The target was methylated-DNA--protein-cysteine methyltransferase from Eubacteriales.

Target sequence: MDRETGKADPKQKTGSGAAVDFYRRVGVVLRAVPEGRVVTYGQIALLCGRPKNARQVGYALRNDLSGQVPAHRVVNGQGFLSGAASFDYPGLQKQLLMDEGVAVSPDNRVDLKKFGWRNTLKDAMGFLDEFEREKI

Starting binder sequence: MEEEIKKKSKRVMKKALGDGMRVDVSVILEPPFINVTINLYAKTIDKKKALETGEKLERELRKKYGDDVWIDIFPHPGSLN

Co-folded model of the target and the binder:
Amino acid sequence: MDRETGKADPKQKTGSGAAVDFYRRVGVVLRAVPEGRVVTYGQIALLCGRPKNARQVGYALRNDLSGQVPAHRVVNGQGFLSGAASFDYPGLQKQLLMDEGVAVSPDNRVDLKKFGWRNTLKDAMGFLDEFEREKI
Amino acid sequence: MEEEIKKKSKRVMKKALGDGMRVDVSVILEPPFINVTINLYAKTIDKKKALETGEKLERELRKKYGDDVWIDIFPHPGSLN
């Protein structure tokens, strides 16, 4: 009934495939964030080529990304652990960060000047090359 | 400040990489940081020259606006032409 048309290769193209591709991009970027550093939802969205889609990064972390990505390293633009409720139990994100040497304030904030991961221009271009290579 | 950064960034990138290149610049303030995002659109894009130009631009912007200016450059080569 379908699949044999072949004309619109779902792996190759848009629609629902585009949403899956974005989630895979989020994974690529997040795996590059080093231990002991944090990154914002906005920075991930930016590096994925969709700077206005920080909310969709949050959805990706909750829905499609396995425990194989360091989702605990993601904070909001003010450094707050705004996604903490999505972790298996209260305080887990904070504990994971503290285990990596990241100071977390009593109000669940990380100092982005001190612990924020700053990609280089080369990193950003490298992510785009990887997206192209993986066709995502 | 933001509009001045956008205009300078667009001018510098076009001068270095070709006036026919489409350059979109966004400035996102996350105090203390000034995040400058540059998207480049052309059929072909010299990534090495874009990187070198971007590093020079970042140094120039930091000289005027402070050390918390960060630039990211995203080349989008394609078959638009």

All structures and binding outcomes below were predicted by computation, and none was measured.

## Variant 1: I73F

I73F likely left complex formation about as favorable as in the starting binder, which remained the template, the best design so far. In the binder's third strand, Ile73 rested against target Leu121. The larger phenylalanine also reached target Met125, but binder Leu51 and Pro75 lost their contacts with that methionine. The ring seemed mainly to redistribute the packing.

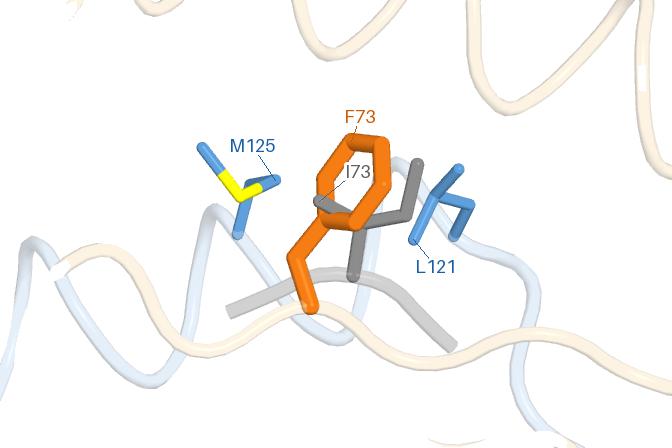
I73F beside target Leu121 and Met125, with the old side chain in gray, the new one in orange and target residues in blue. These views use one predicted model apiece and draw its polar contacts as dashes; the text follows the consensus of the predictions, so the two can differ.

## Variant 2: K47E and D68N

The K47E/D68N form was predicted to perform far worse than the template. Binder Lys47, in the second helix, had formed a salt bridge with target Asp129, and binder Asp68, in a loop, another with target Lys113. The variant could not be placed reliably on the target. Reversing one charge and removing the other probably broke both pairs, although the two effects could not be separated.

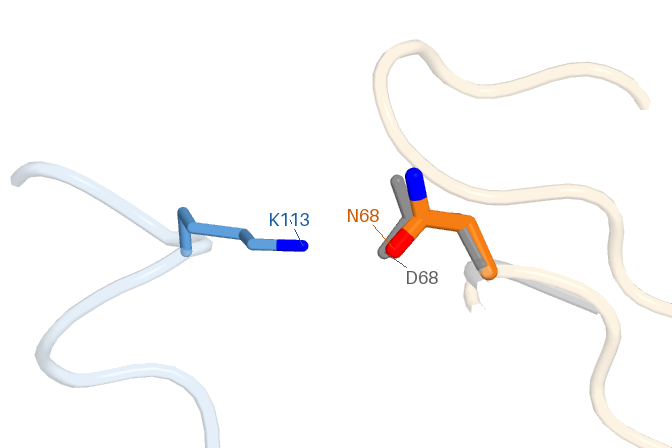
D68N near target Lys113, with the variant superimposed on the template's pose.

## Variant 3: P32V

According to the prediction, P32V made the binder no better or worse at holding the target. Binder Pro32, a loop residue, only grazed target Lys113, whereas valine lay against both Leu112 and Lys113. Binder Asp72 also gained contact with target Ala124. The added packing brought no evident benefit, and proline was retained.

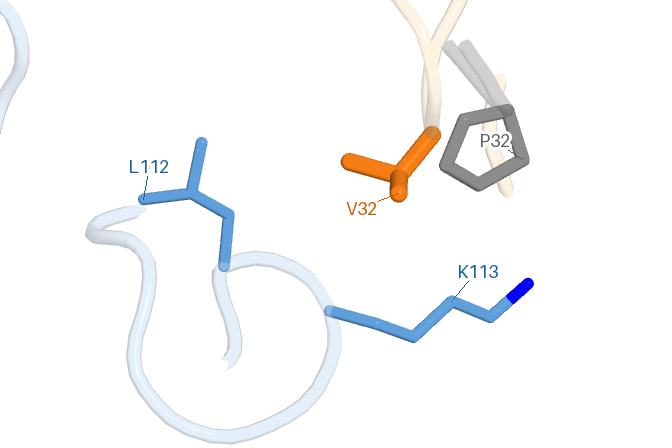
P32V beside target Leu112 and Lys113.

## Variant 4: I71M and D72L

The I71M/D72L variant was about equal to the template in predicted binding and was not kept. In the binder's third strand, Met71 preserved the contact of isoleucine with target Leu121. Leu72 exchanged the hydrogen bond from aspartate to target Asn119 for nonpolar contacts with target Leu46 and Ala124, while binder Ile73 lost touch with Leu121. These gains and losses may have cancelled.

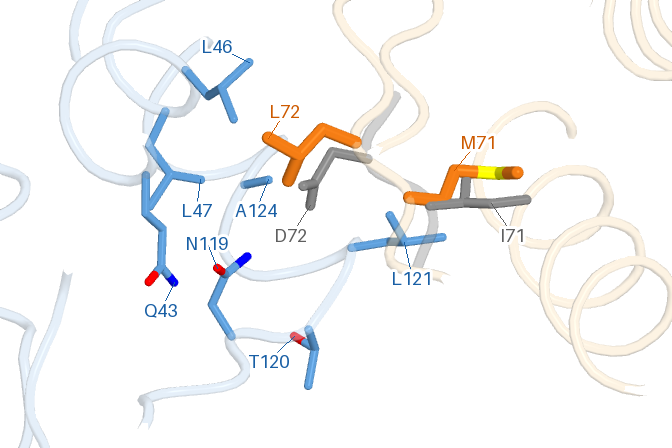
I71M and D72L with target residues including Leu46, Asn119, Leu121 and Ala124.

## Variant 5: F33E and P75N

Together, F33E and P75N likely disfavored complex formation strongly. Binder Phe33, in the second strand, had leaned on target Leu112 and Arg118, and binder Pro75, in the third, on target Met125. No dependable model of the new complex emerged. Both substitutions put polar groups in place of nonpolar rings, and either could have been responsible.

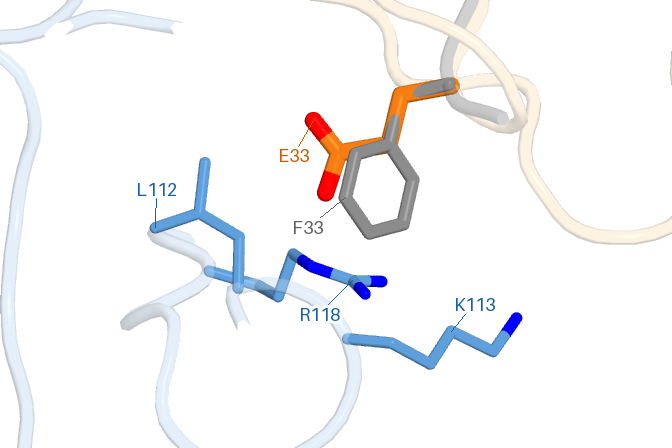
F33E near target Leu112, Lys113 and Arg118, with the variant superimposed on the template's pose.

## Variant 6: W70E

Against the target, the W70E form performed far worse than the template in the prediction. In the binder's third strand, Trp70 had lain against target Arg118. Glutamate might seem a natural partner for arginine, yet the variant had no well-defined binding position. This suggested that the site needed a broad aromatic surface, for which a negative charge was no substitute.

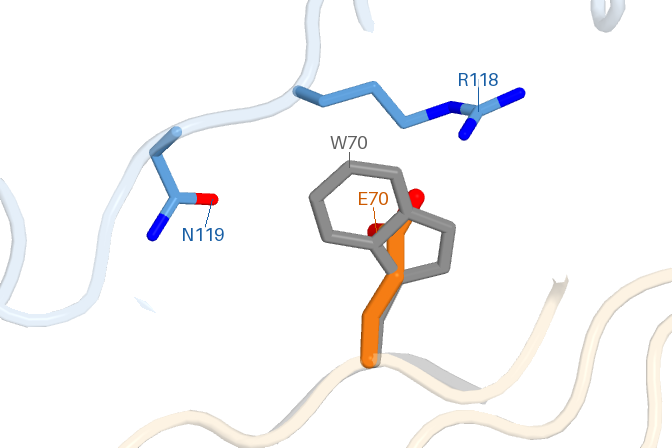
W70E near target Arg118 and Asn119, overlaid on the template's pose.

## Variant 7: P32Y and P75V

According to the prediction, P32Y with P75V made the binder much worse at holding the target. Binder Pro32 had brushed target Lys113 and binder Pro75 had met target Met125, but the variant's placement was too uncertain to assign new contacts. Tyrosine may have been too bulky where valine had fitted, or the backbone may have needed the restraint of Pro75.

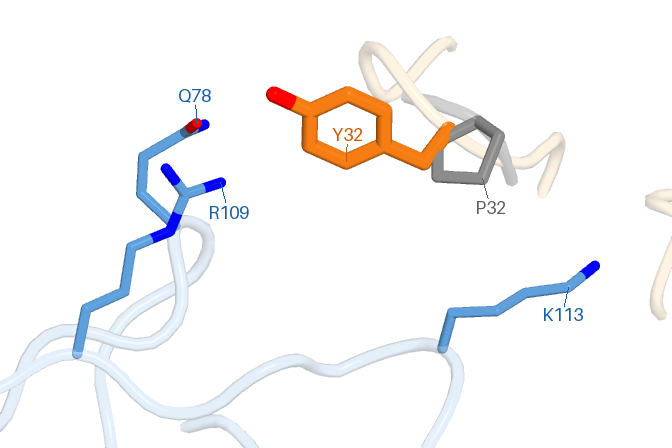
P32Y near target Gln78, Arg109 and Lys113, overlaid on the template's pose.

## Variant 8: P32Q and I73Y

The P32Q/I73Y variant was predicted to be a far weaker binder than the template. Binder Pro32 had sat lightly on target Lys113, and binder Ile73 against target Leu121; the variant yielded no trustworthy arrangement. Since phenylalanine had been tolerated at position 73, the extra hydroxyl of tyrosine may have suited the nonpolar patch poorly. The glutamine could equally have caused the loss.

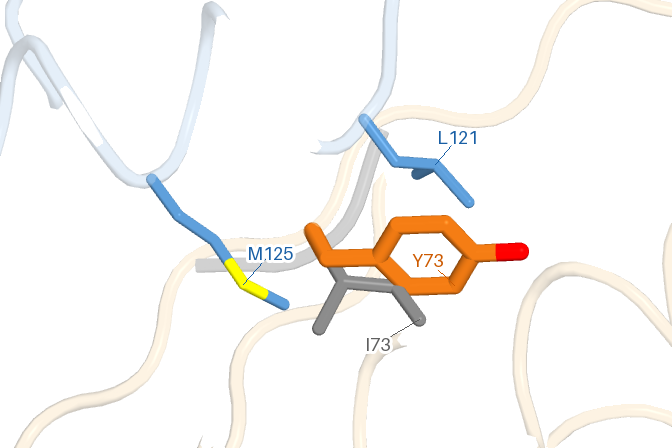
I73Y near target Leu121 and Met125, overlaid on the template's pose.

## Variant 9: F33R

F33R likely favored complex formation strongly, and this variant became the template. Whereas binder Phe33 had contacted target Leu112 and Arg118, the long, polar arginine lay against target Gln43 and formed a hydrogen bond with it.

Target Arg118 now made a salt bridge with binder Asp68 and a hydrogen bond to the backbone of binder Asp67. Removing the ring may have freed it for these interactions. The gains apparently outweighed its new proximity to the like charge of binder Arg62, along with the loss of two contacts, binder Asp72 with target Asn119 and binder Pro75 with target Met125.

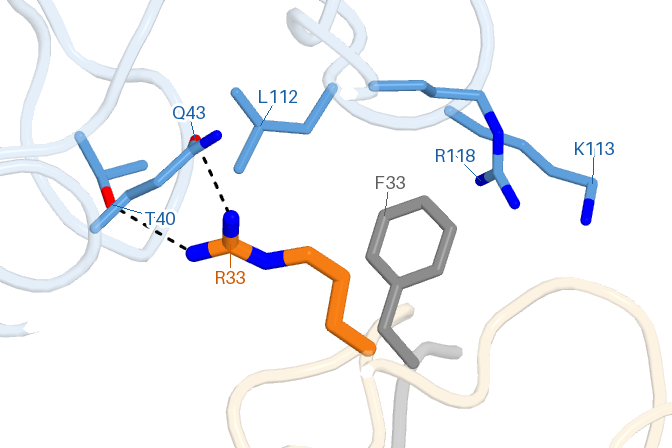
F33R with target Thr40, Gln43, Leu112, Lys113 and Arg118.

## Variant 10: F74L

The F74L form was predicted to perform on a par with the template and was not carried forward. In the third strand, binder Phe74 touched target Leu46, Gly49 and Leu128, whereas leucine met target Pro51 instead. Binder Pro32 also gained contact with target Leu112. An aromatic ring therefore seemed unnecessary at position 74.

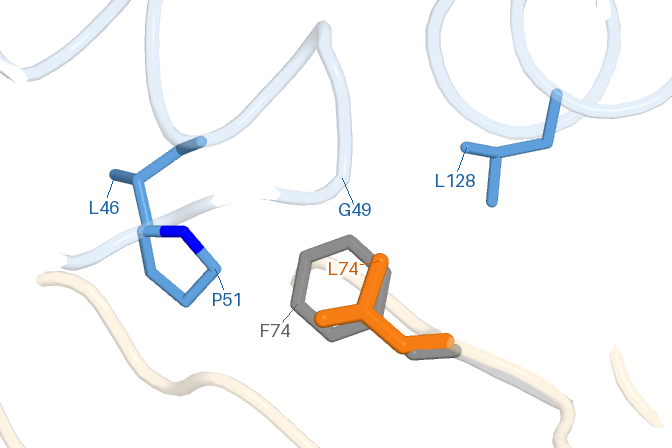
F74L with target Leu46, Gly49, Pro51 and Leu128.

## Variant 11: I71H

In the prediction, I71H made the binder far worse at holding the target. Binder Ile71 had nestled against target Leu121, but histidine found no consistent partner, and binder Arg33 lost its packing against target Gln43. Given that methionine had been tolerated in variant 4, this position probably required a nonpolar side chain to match the leucine.

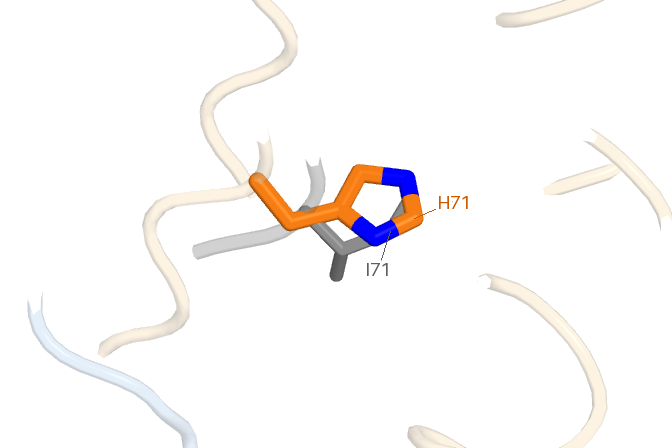
I71H with the template superimposed on the new pose, where no target residue was near enough to draw.

## Variant 12: T37V and F74I

The T37V/F74I variant was a stronger predicted binder than the template and replaced it. In the binder's second strand, Thr37 had skimmed target Leu46, and valine lightly touched both Leu46 and Pro51. Binder Ile74 kept the contacts of phenylalanine with target Gly49 and Leu128 but traded Leu46 for Pro51. Elsewhere, binder Glu30 gained a hydrogen bond to target Thr40, and binder Pro32 met target Leu112.

Valine and isoleucine are nonpolar and favor strands, so they may have suited both the fold and this surface. Neither was tested alone.

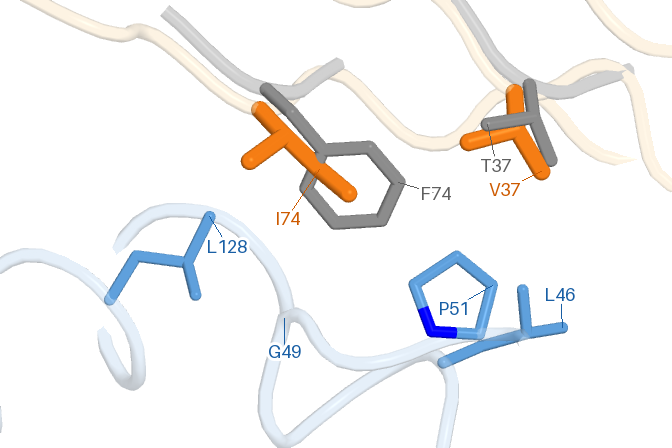
T37V and F74I with target Leu46, Gly49, Pro51 and Leu128.

## Variant 13: E30Y and E55K

E30Y with E55K likely disfavored complex formation. In the first strand, binder Glu30 had hydrogen-bonded to target Thr40. Tyrosine instead lay among target Gly42, Leu46, Pro51 and Ala54 and bonded to the backbone of Pro51. In the second helix, binder Lys55 only grazed target Leu121, against which glutamate had rested.

The tyrosine's new contacts thus did not ensure a better design. The cost may have come from losing the Thr40 bond, from looser packing at Leu121, or from both.

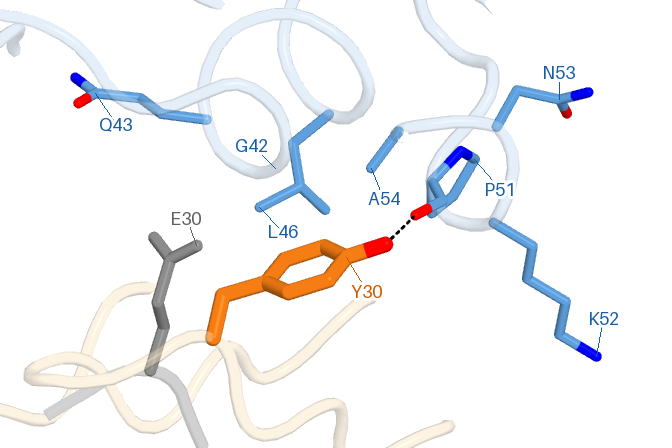
E30Y with target residues including Gly42, Leu46, Pro51 and Ala54.

## Variant 14: A50M

Against the target, the A50M form was predicted to perform worse than the template. Binder Ala50, in the second helix, scarcely reached target Met125. Methionine made fuller contact, but binder Ile73 lost its own contact with Met125. The longer side chain may have displaced a better-placed neighbor.

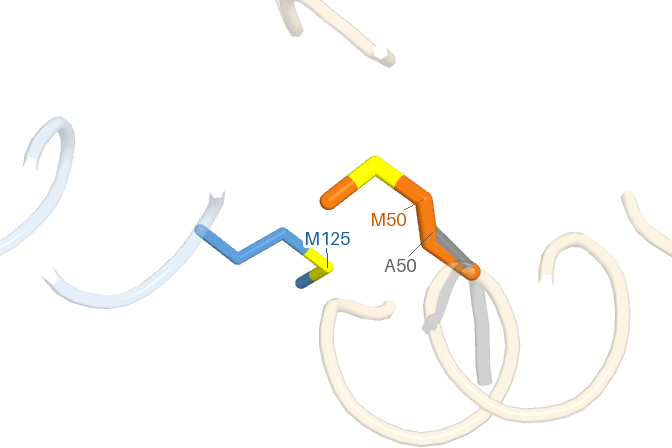
A50M beside target Met125.

## Variant 15: K47Q and D68N

According to the prediction, K47Q with D68N left the binder much less able to hold the target. Binder Lys47 had paired with target Asp129 and Glu132, and binder Asp68 with target Lys113. The variant docked differently, with Gln47 against target Gly49 and Asn68 lacking a stable partner. Even without the charge reversal of variant 2, losing these salt bridges appeared costly. Both variants contained D68N, however, so the importance of Lys47 alone remained unresolved.

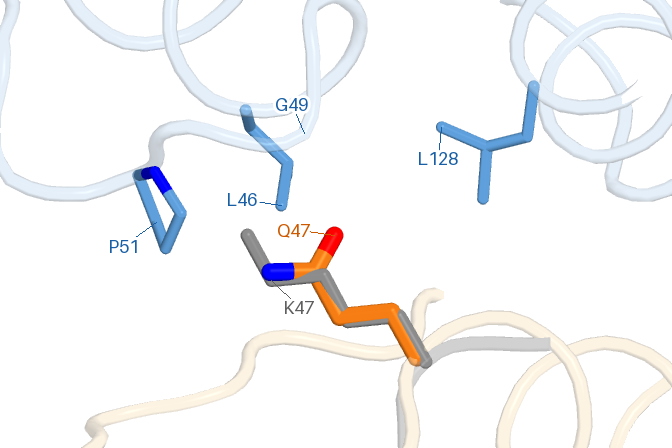
K47Q with target Leu46, Gly49, Pro51 and Leu128, with the template superimposed on the new pose.

## Variant 16: W70F and D72Y

The W70F/D72Y variant was predicted to bind more strongly than the template, and both substitutions were kept. Binder Phe70 preserved the aromatic contact with target Arg118. Binder Asp72 had made only glancing contacts, whereas tyrosine settled against target Leu46, Leu47 and Ala124 and hydrogen-bonded to Asn119. It thus combined packing like that of Leu72 in variant 4 with a polar bond, a plausible but untested source of the gain.

Binder Arg33 meanwhile left target Gln43 for the backbone of target Trp117, which suggested that the Gln43 bond was dispensable.

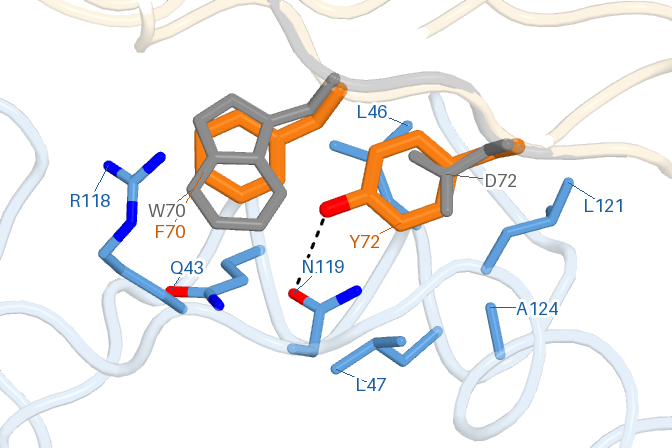
W70F and D72Y with target residues including Leu46, Leu47, Arg118, Asn119 and Ala124.

## The final design and the target's preferences

Variant 16 was the best design overall. It carried F33R, T37V, W70F, D72Y and F74I, ranked far above the starting binder in the predictions, and had a confidently modelled interface.

Final binder sequence: MEEEIKKKSKRVMKKALGDGMRVDVSVILEPPRINVVINLYAKTIDKKKALETGEKLERELRKKYGDDVFIYIIPHPGSLN

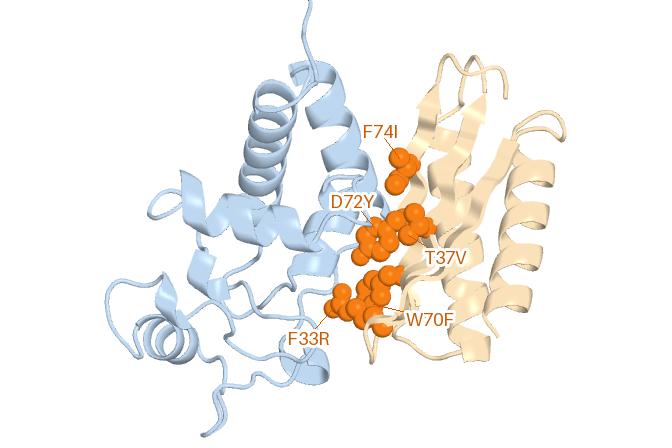
The final complex, with the target in pale blue, the binder in pale orange and side chains that differ from the start as orange spheres.

The predictions favored a largely nonpolar third strand in the binder. It presented an aromatic ring at position 70 to target Arg118, nonpolar side chains at 71 and 73 to the target's Leu121 and Met125 patch, and isoleucine at 74 to target Gly49 and Pro51. Tyrosine at 72 served both the nonpolar surface around target Leu46 and the polar Asn119.

Around this strand, the favored binder had arginine at 33, glutamate at 30 facing target Thr40, lysine at 47 facing target Asp129 and Glu132, and aspartate at 68 facing target Lys113 and Arg118.

The predictions argued against glutamate at binder position 70, histidine at 71, methionine at 50, and removing the charges at 47 and 68 together. Replacing binder Pro75 also looked risky, as did E30Y/E55K and P32Q/I73Y, although that evidence came only from paired substitutions.